Q: Which surface of the target does this binder cover?

A: It covers a group of loops and the neighbouring strands on the outer membrane lipoprotein Blc. The binder is a 69-residue minibinder that lays two helices against this surface. All structures and outcomes here are computed rather than measured, with each effect drawn from a comparison of predicted interfaces.

Q: The target sequence is: MTDHPPLKTVADLKLPRYLGTWYEIARLPMRHEPEGCTDVSAHYTLLDNGNVGVTNRCRMDGEIEEASGEACAVDNDSARLEVSFLPKGLRWLPFAKGDYWVIQIAPDYSVSLVGSPDRKYLWLLAREPRLDATVQDHYLAAARLQGFDLSELIQTPHTGHLTA

The starting binder is: SKLLRLITLYFEIRYLLMIYSYKMDVAEEAGDKVAVARNKEMFRQLWKAQNKVSKMLVEQFDRDKAAAQ

Predicted starting complex, target first:
Amino acid sequence: MTDHPPLKTVADLKLPRYLGTWYEIARLPMRHEPEGCTDVSAHYTLLDNGNVGVTNRCRMDGEIEEASGEACAVDNDSARLEVSFLPKGLRWLPFAKGDYWVIQIAPDYSVSLVGSPDRKYLWLLAREPRLDATVQDHYLAAARLQGFDLSELIQTPHTGHLTA
Amino acid sequence: SKLLRLITLYFEIRYLLMIYSYKMDVAEEAGDKVAVARNKEMFRQLWKAQNKVSKMLVEQFDRDKAAAQ
Repeated sequence: MTDHPPLKTVADLKLPRYLGTWYEIARLPMRHEPEGCTDVSAHYTLLDNGNVGVTNRCRMDGEIEEASGEACAVDNDSARLEVSFLPKGLRWLPFAKGDYWVIQIAPDYSVSLVGSPDRKYLWLLAREPRLDATVQDHYLAAARLQGFDLSELIQTPHTGHLTA
Repeated sequence: SKLLRLITLYFEIRYLLMIYSYKMDVAEEAGDKVAVARNKEMFRQLWKAQNKVSKMLVEQFDRDKAAAQ
């Protein structure tokens, strides 16, 4: 598909600082986040087995949709996670997994740029459901430098009243 | 068992999601806007069903785990 150089990720990501709630500011299109999803957020927790518990939420058709998953670090590198949204107890299966690679992180862990190594998927995340346009442009420029095509980038709507 | 029935249902829904994802790809390539819209709607409904069943599975797994302790 692509002959990109290896995707560069954040060195020495501090996983405890990465936990908690992230709001999706923008993304590249993907089937398992259908068009019409608004107020998209992810919540990360540390599980007893050392992996990351993932709870994704969005609003669609007036309803809150929720999906639970689990992420584990590849090669003990917290910036390269492999995520499964298969039901608990089935996550050991070798298919239906996604790559979650942290490409750039703000020094205060307030903004995160995440992508897949094949450059097919991208998420811009923030601790609040809004992000200053200049800051957003900075992170998106970093994505372009690493070979992402942002021509179909989606700006994620947030109403602020649907995910509480 | 309840857990086995829910697992079976979950994978049936995932199989259908794969089918409608493929149908959307074919319709998009053919430029058939009506078929894209129909397959997209079917995918959305199945996606919602998957989320509901996944939640039921997690709840059932937790109940079974608690009962085994």

In binder helix 1, Met24 rests against target Arg31. Would the Met24Ile mutant bind less well than the starting design?

A: No, it is predicted to bind better, and it becomes the best design so far. Ile24 still meets Arg31, and binder Ser21 now packs there too, although binder Lys48 and Phe61 lose touch with target Met60 and Gly89, respectively. A shorter, less flexible side chain may help the arginine settle against the helix.

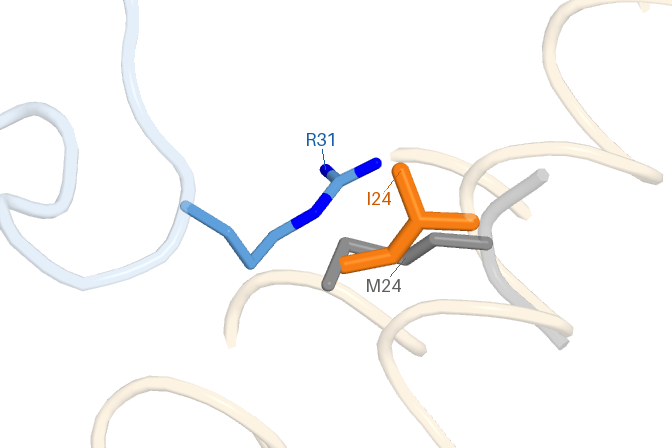
Met24Ile beside target Arg31, with the old side chain in gray, the new one in orange and target residues in blue. The close-ups each come from a single predicted structure, whose polar contacts are dashed; the discussion ignores those that don't recur across predictions.

Q: Binder Trp47, in helix 2, hydrogen-bonds to the backbone of target His32 and lies against target Pro34, Cys37, Cys58, Met60 and Glu65. I only have budget for mutants that improve binding. With Ile24 kept, does Trp47Tyr qualify?

A: It doesn't; predicted binding goes down. Tyrosine keeps the hydrogen bond and touches His32, Pro34 and Met60, but misses the cysteines and Glu65. Its smaller ring probably leaves part of this patch uncovered.

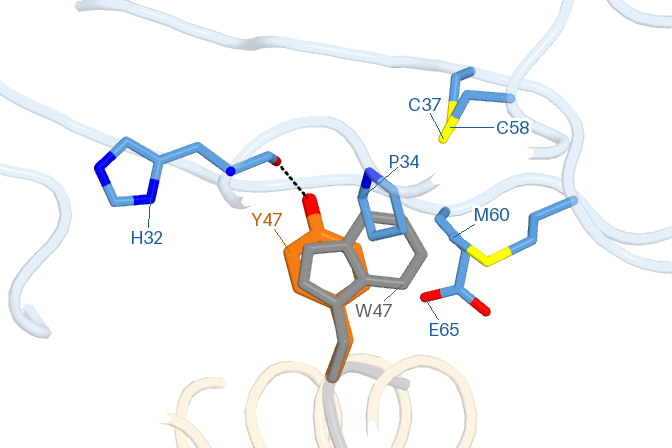
Trp47Tyr among target His32, Pro34, Cys37, Cys58, Met60 and Glu65.

Q: Trp47His puts a different nitrogen-bearing ring in place of that same tryptophan. How well does the binder bind after that?

A: Probably less well than the best design so far. The prediction gives no reliable placement for this mutant, so its contacts cannot be described. Histidine may be too small and polar to stand in for tryptophan's broad ring system.

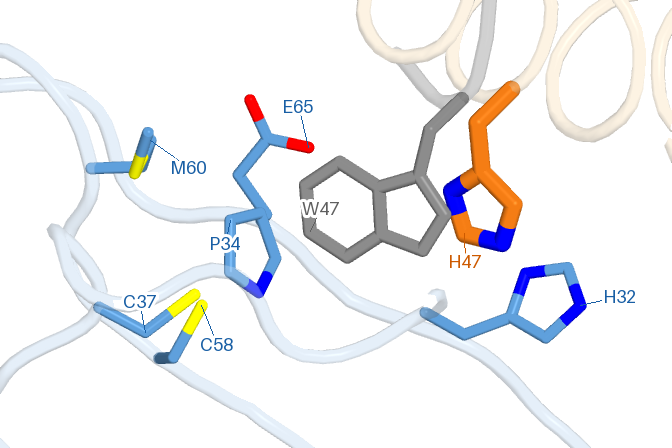
Trp47His with target His32, Pro34, Cys37, Cys58, Met60 and Glu65.

Q: Binder Ser21, in helix 1, sits against target Arg31 and hydrogen-bonds to it. Is Ser21Gln likely to make the binder stickier?

A: No, it is expected to be less sticky. Glutamine only grazes target Arg31 and His32, and the hydrogen bond is gone. Binder Ile24 and Phe43 also come away from Arg31, and binder Trp47 loses its bond to the His32 backbone. Despite some added packing farther along helix 2, the longer side chain seems to unsettle a closely fitted region.

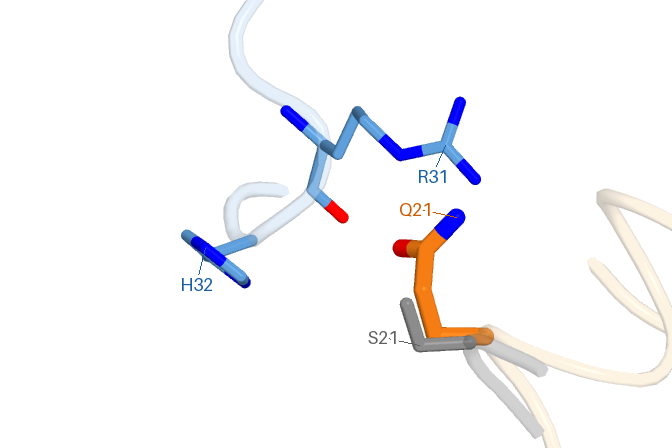
Ser21Gln near target Arg31 and His32.

Q: Binder Lys48, in helix 2, forms a salt bridge with target Asp61 and touches target Glu65. Where does Lys48Gln belong: stronger binder, weaker binder or no change?

A: Weaker binder, by prediction. Glutamine hydrogen-bonds to Asp61 and Glu65 and still packs against the latter, but it cannot form a salt bridge. This acidic part of the target probably prefers a positive charge to a neutral amide.

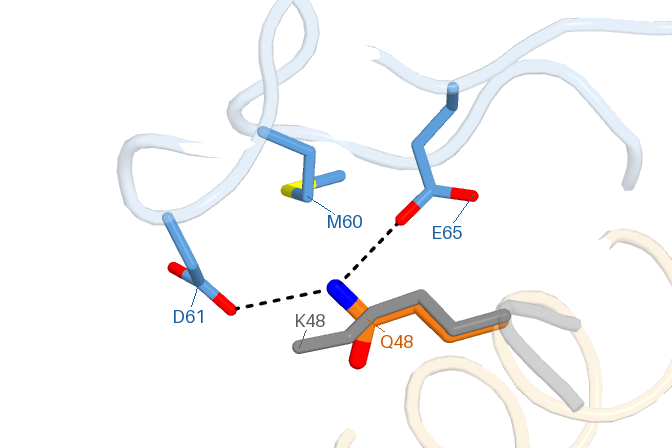
Lys48Gln alongside target Met60, Asp61 and Glu65.

Q: On the same helix, binder Lys40 makes a salt bridge with target Glu35. Would Lys40His bind less well than the best design so far?

A: Yes, less well, as modelled. Histidine finds no lasting contact with the target, and binder Ser21 and Phe43 lose their packing against target Arg31 and His32, respectively. Being shorter and mostly uncharged at neutral pH, it is presumably a poor partner for the glutamate.

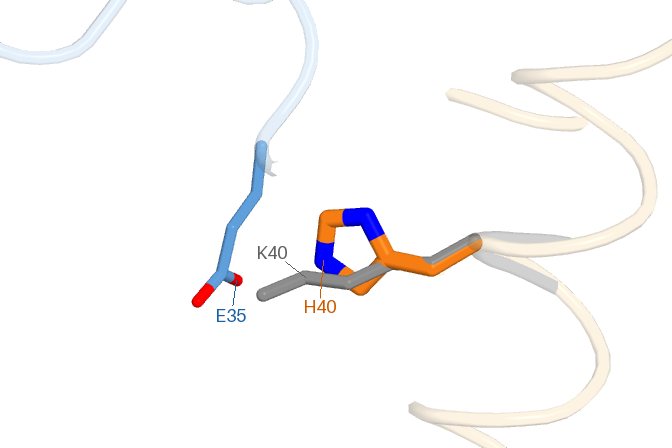
Lys40His and target Glu35.

Q: Farther along helix 2, binder Val58 just brushes target Lys88. Does Val58Asn earn a place in a budget reserved for improvements?

A: It does; predicted binding goes up by a large margin, and Asn58 joins Ile24 in the best design so far. Asparagine lies against Lys88 and hydrogen-bonds to its backbone. Binder Asp62 also gains packing with Lys88, as does binder Lys48 with target Asp61. The likely reason is that an amide can satisfy an exposed backbone group in this loop, which valine's hydrocarbon side chain cannot do.

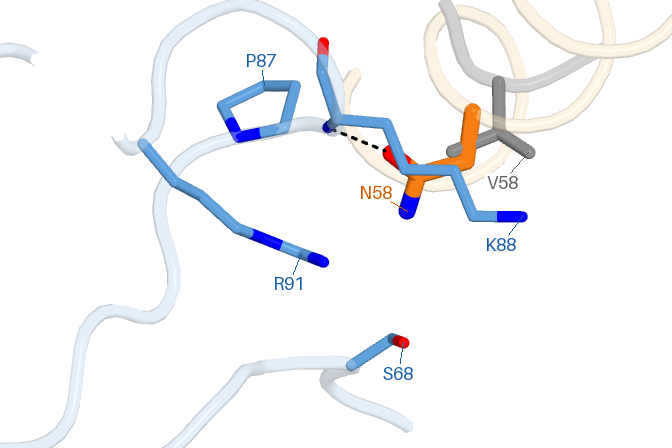
Val58Asn with target Ser68, Pro87, Lys88 and Arg91.

Q: A turn later, binder Phe61 lies over target Lys88 and Gly89. After Phe61Val, how well does this design bind?

A: About as well as before, the prediction suggests, so Phe61 stays. Valine still reaches Lys88 but not Gly89, and binder Asp62 stops packing against Lys88. The extra coverage from the ring appears to count for little.

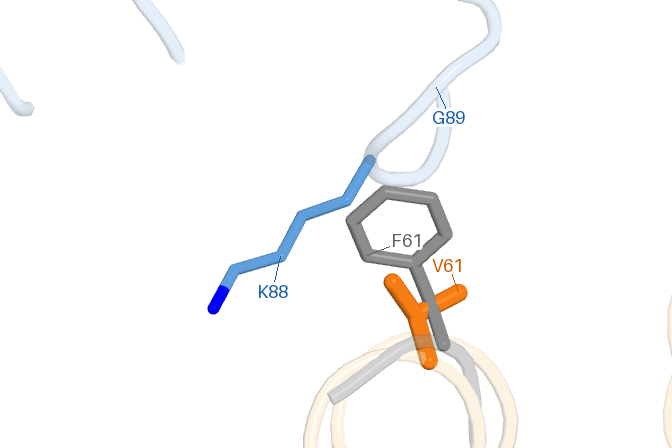
Phe61Val beside target Lys88 and Gly89.

Q: Binder Lys52, also in helix 2, has no consistent contact with the target. Is Lys52Arg likely to make the binder stickier?

A: No, computed binding is essentially unchanged, and the replacement is not kept. Arginine finds no regular partner either, so exchanging one positive side chain for another probably alters little that the target encounters.

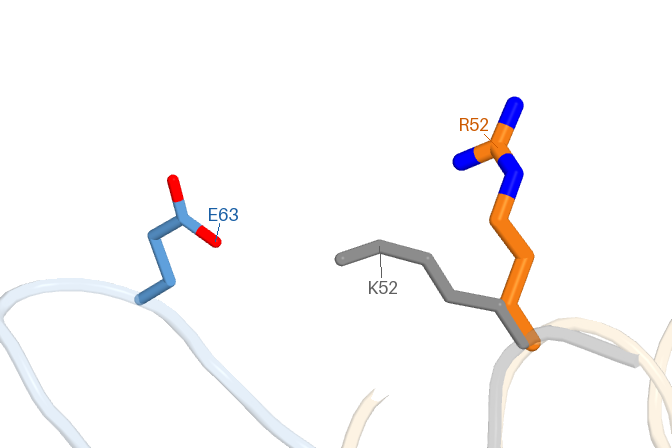
Lys52Arg and target Glu63.

Q: Back in helix 1, binder Ile24 leans on target Arg31. Would you sort Ile24Tyr as stronger, weaker or no change?

A: It sorts as a weaker binder in the prediction. Tyrosine has no stable hold on the target. Binder Phe43 also parts from target His32, and binder Lys48 trades packing with target Asp61 for target Met60. The loss of support for Arg31 is a plausible cause, perhaps because this particular ring settles poorly against it.

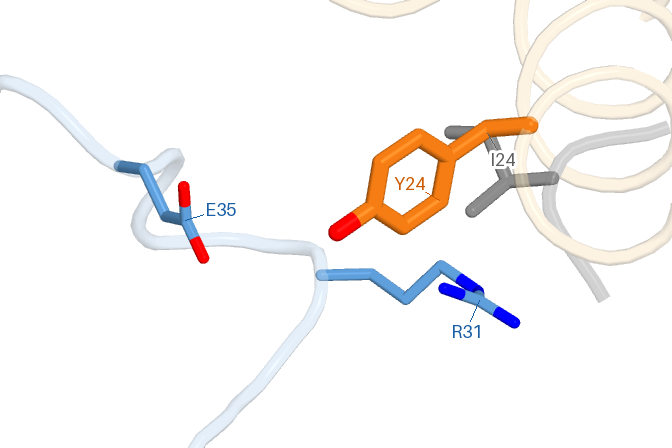
Ile24Tyr with target Arg31 and Glu35.

Q: Binder Tyr10, early in helix 1, contacts target Leu86 and Pro87. Would Tyr10Ile bind less well than the best design so far?

A: No, it is predicted to bind about as well, and Tyr10 is retained. Isoleucine keeps Pro87 and gives up Leu86. Some nonpolar surface against the proline may be enough here.

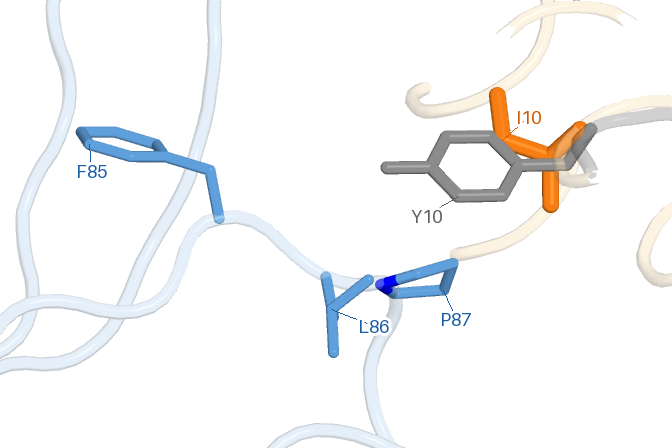
Tyr10Ile near target Phe85, Leu86 and Pro87.

Q: Ile24Trp again replaces the binder isoleucine that rests on target Arg31. If I pay only for better binding, does it qualify?

A: It doesn't; modelled binding is flat, so Ile24 remains. Tryptophan stays against Arg31, and binder Glu28 gains a salt bridge to that arginine. Meanwhile, binder Ser21, Trp47 and Lys48 lose packing with target Arg31, Cys58 and Asp61, respectively, so gains and losses may cancel. Since tryptophan is tolerated, size alone cannot explain the tyrosine result; keeping contact with Arg31 seems more important.

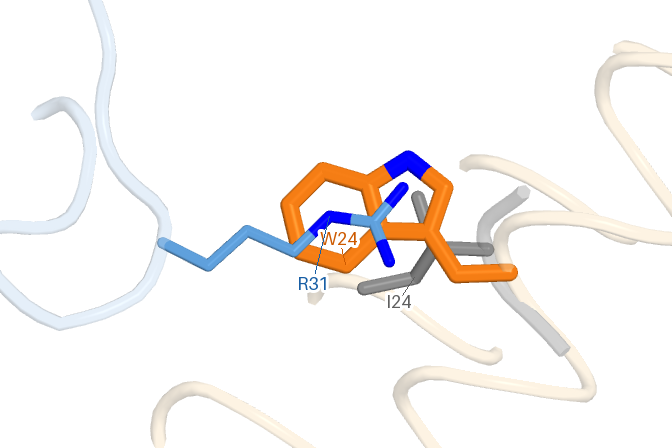
Ile24Trp beside target Arg31.

Q: Binder Arg14, in helix 1, lies against target Leu86. How well does the Arg14Val mutant bind?

A: It is expected to bind about as well as before, and it is not carried forward. Valine makes no persistent contact with the target, which suggests that the arginine's touch on Leu86 contributes little.

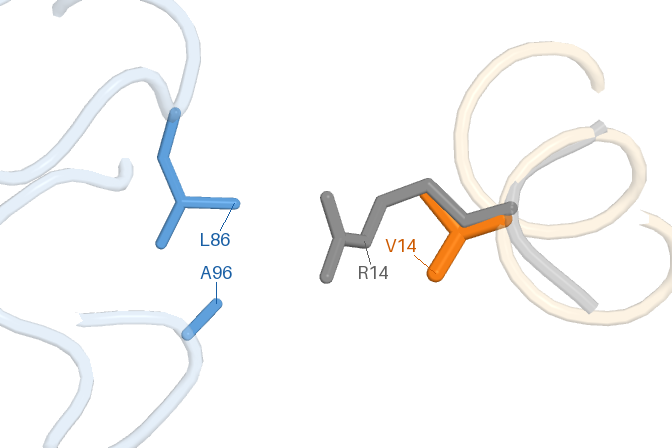
Arg14Val with target Leu86 and Ala96.

Q: Binder Ala67, near the end of helix 2, has no regular contact with the target. Is Ala67Glu likely to add stickiness?

A: No, predicted binding stays about level, and Ala67 is kept. Glutamate does not engage the target either, and its charge is probably too far away to matter.

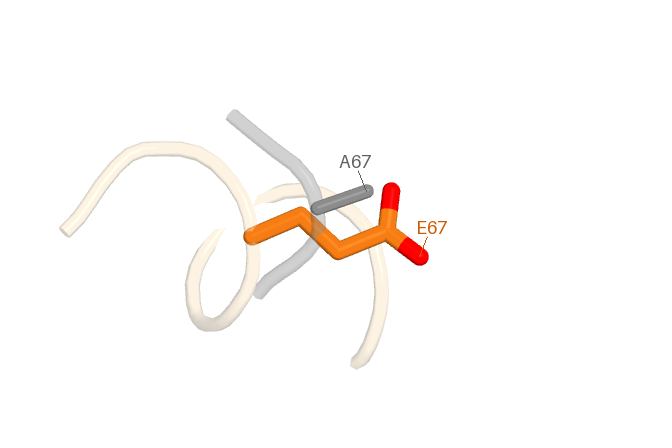
Ala67Glu, with no target residue close enough to be drawn.

Q: Binder Phe43, in helix 2, nestles against target Arg31, His32 and Pro34. Which bin takes Phe43Trp: stronger, weaker or no change?

A: Weaker, according to the prediction. Tryptophan touches the same target residues, so the contacts do not explain the drop. The larger ring might fit the space less comfortably, but that is a guess.

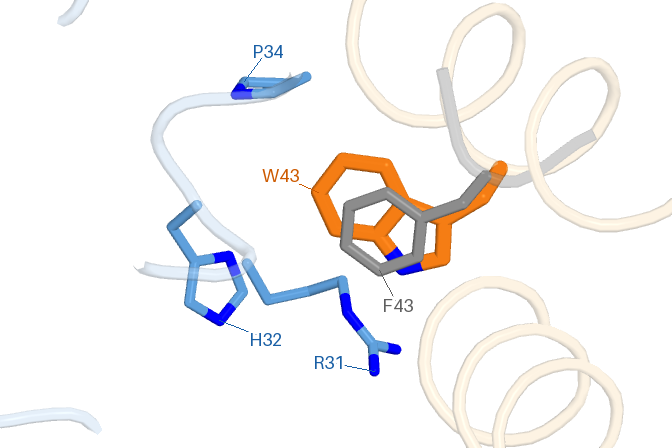
Phe43Trp among target Arg31, His32 and Pro34.

Q: In the best design so far, binder Glu28 of helix 1 only skims target Arg31. Would Glu28Gln bind less well?

A: No, about as well in the computed comparison, so Glu28 stays. Glutamine makes similarly faint contact with Arg31, while binder Trp47 loses touch with target Cys58. A charge so loosely engaged probably adds little.

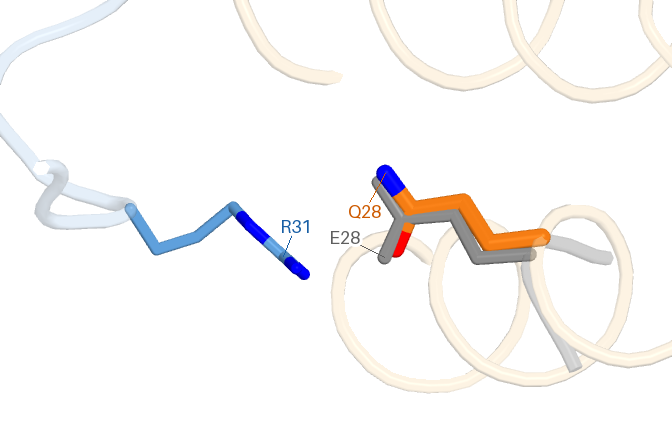
Glu28Gln near target Arg31.

Q: Binder Trp47 currently bonds to the target's His32 backbone and covers its His32, Pro34, Cys37, Cys58, Met60 and Glu65. Does Trp47Phe qualify for my improvements-only budget?

A: It doesn't; binding is predicted to fall. Phenylalanine keeps His32, Pro34 and Met60 but loses the hydrogen bond, the cysteines and Glu65. Binder Arg44 and Lys48 pick up some packing, while binder Phe43 and Asp62 lose some. Since tyrosine keeps the bond and still falls short, tryptophan's breadth probably matters in its own right.

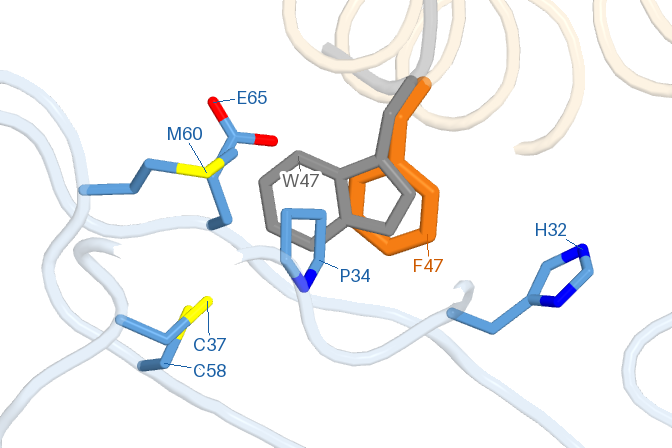
Trp47Phe among target His32, Pro34, Cys37, Cys58, Met60 and Glu65.

Q: Binder Leu57, in helix 2, sits against target Pro87. After Leu57Ala, how well does the binder bind?

A: Probably better than before, going by the prediction, so Ala57 is carried forward with Ile24 and Asn58. Alanine hardly reaches Pro87. Binder Phe11 shifts from target Phe95 to target Leu86, which binder Arg14 no longer touches. Removing bulk may let this target loop settle more comfortably against the helices, though the contacts alone do not establish why.

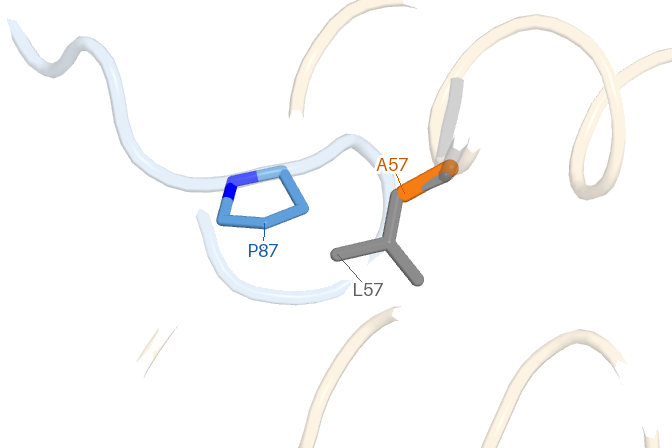
Leu57Ala beside target Pro87.

Q: Binder Phe43 still rests on target Arg31, His32 and Pro34. Is Phe43Glu, which puts a negative charge near that arginine, likely to be stickier?

A: No, it is modelled as less sticky. Glutamate makes only glancing contact with Arg31, forms no salt bridge and leaves His32 and Pro34. Binder Lys48 gains contact with target Met60, but that apparently cannot make up for the missing ring. Together with the tryptophan result, this suggests a site suited to a nonpolar side chain of phenylalanine's size.

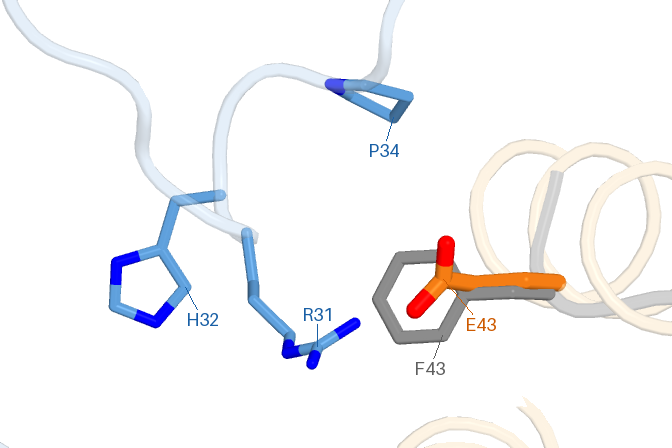
Phe43Glu with target Arg31, His32 and Pro34.

Q: Which design comes out best overall?

A: Met24Ile/Leu57Ala/Val58Asn, which is predicted to bind far better than the starting design and has a confidently modelled interface. Val58Asn gives the largest single step. The sequence is: SKLLRLITLYFEIRYLLMIYSYKIDVAEEAGDKVAVARNKEMFRQLWKAQNKVSKMANEQFDRDKAAAQ

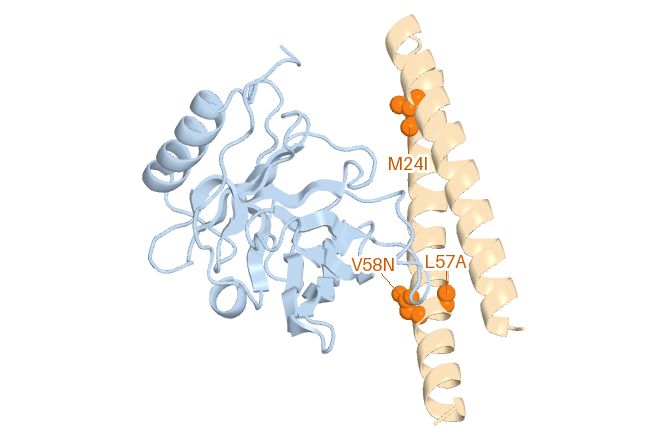
The whole final complex, with the target in pale blue, the binder in pale orange and the side chains of Met24Ile/Leu57Ala/Val58Asn as orange spheres.

Q: What does this target want from a binder?

A: The predictions favor a core of binder Trp47 and Phe43. Tryptophan bonds to the target's His32 backbone and spans its Pro34, Cys37, Cys58, Met60 and Glu65, while phenylalanine fits against target Arg31, His32 and Pro34. Around that arginine, they favor a small hydrogen-bonding serine at binder position 21 and isoleucine at 24, where tryptophan does about as well.

They also favor positive charge opposite the target's acids, with binder Lys40 facing Glu35 and binder Lys48 facing Asp61. Binder Asp25, Arg44 and Asp62 form salt bridges with target Arg31, Asp61 and Lys88, respectively, and binder Asn51 hydrogen-bonds to target Glu65, but no mutant tests these. At the target loop holding Pro87 and Lys88, the preference is for asparagine at binder position 58 to bond with the backbone, and a small alanine at 57. Binder positions 10, 14, 28, 52, 61 and 67 each tolerate the replacement tried.

On the binder, the predictions argue against smaller rings at 47, a larger ring or an acid at 43, a longer side chain such as glutamine at 21, tyrosine at 24, and giving up the positive charge at 40 or 48.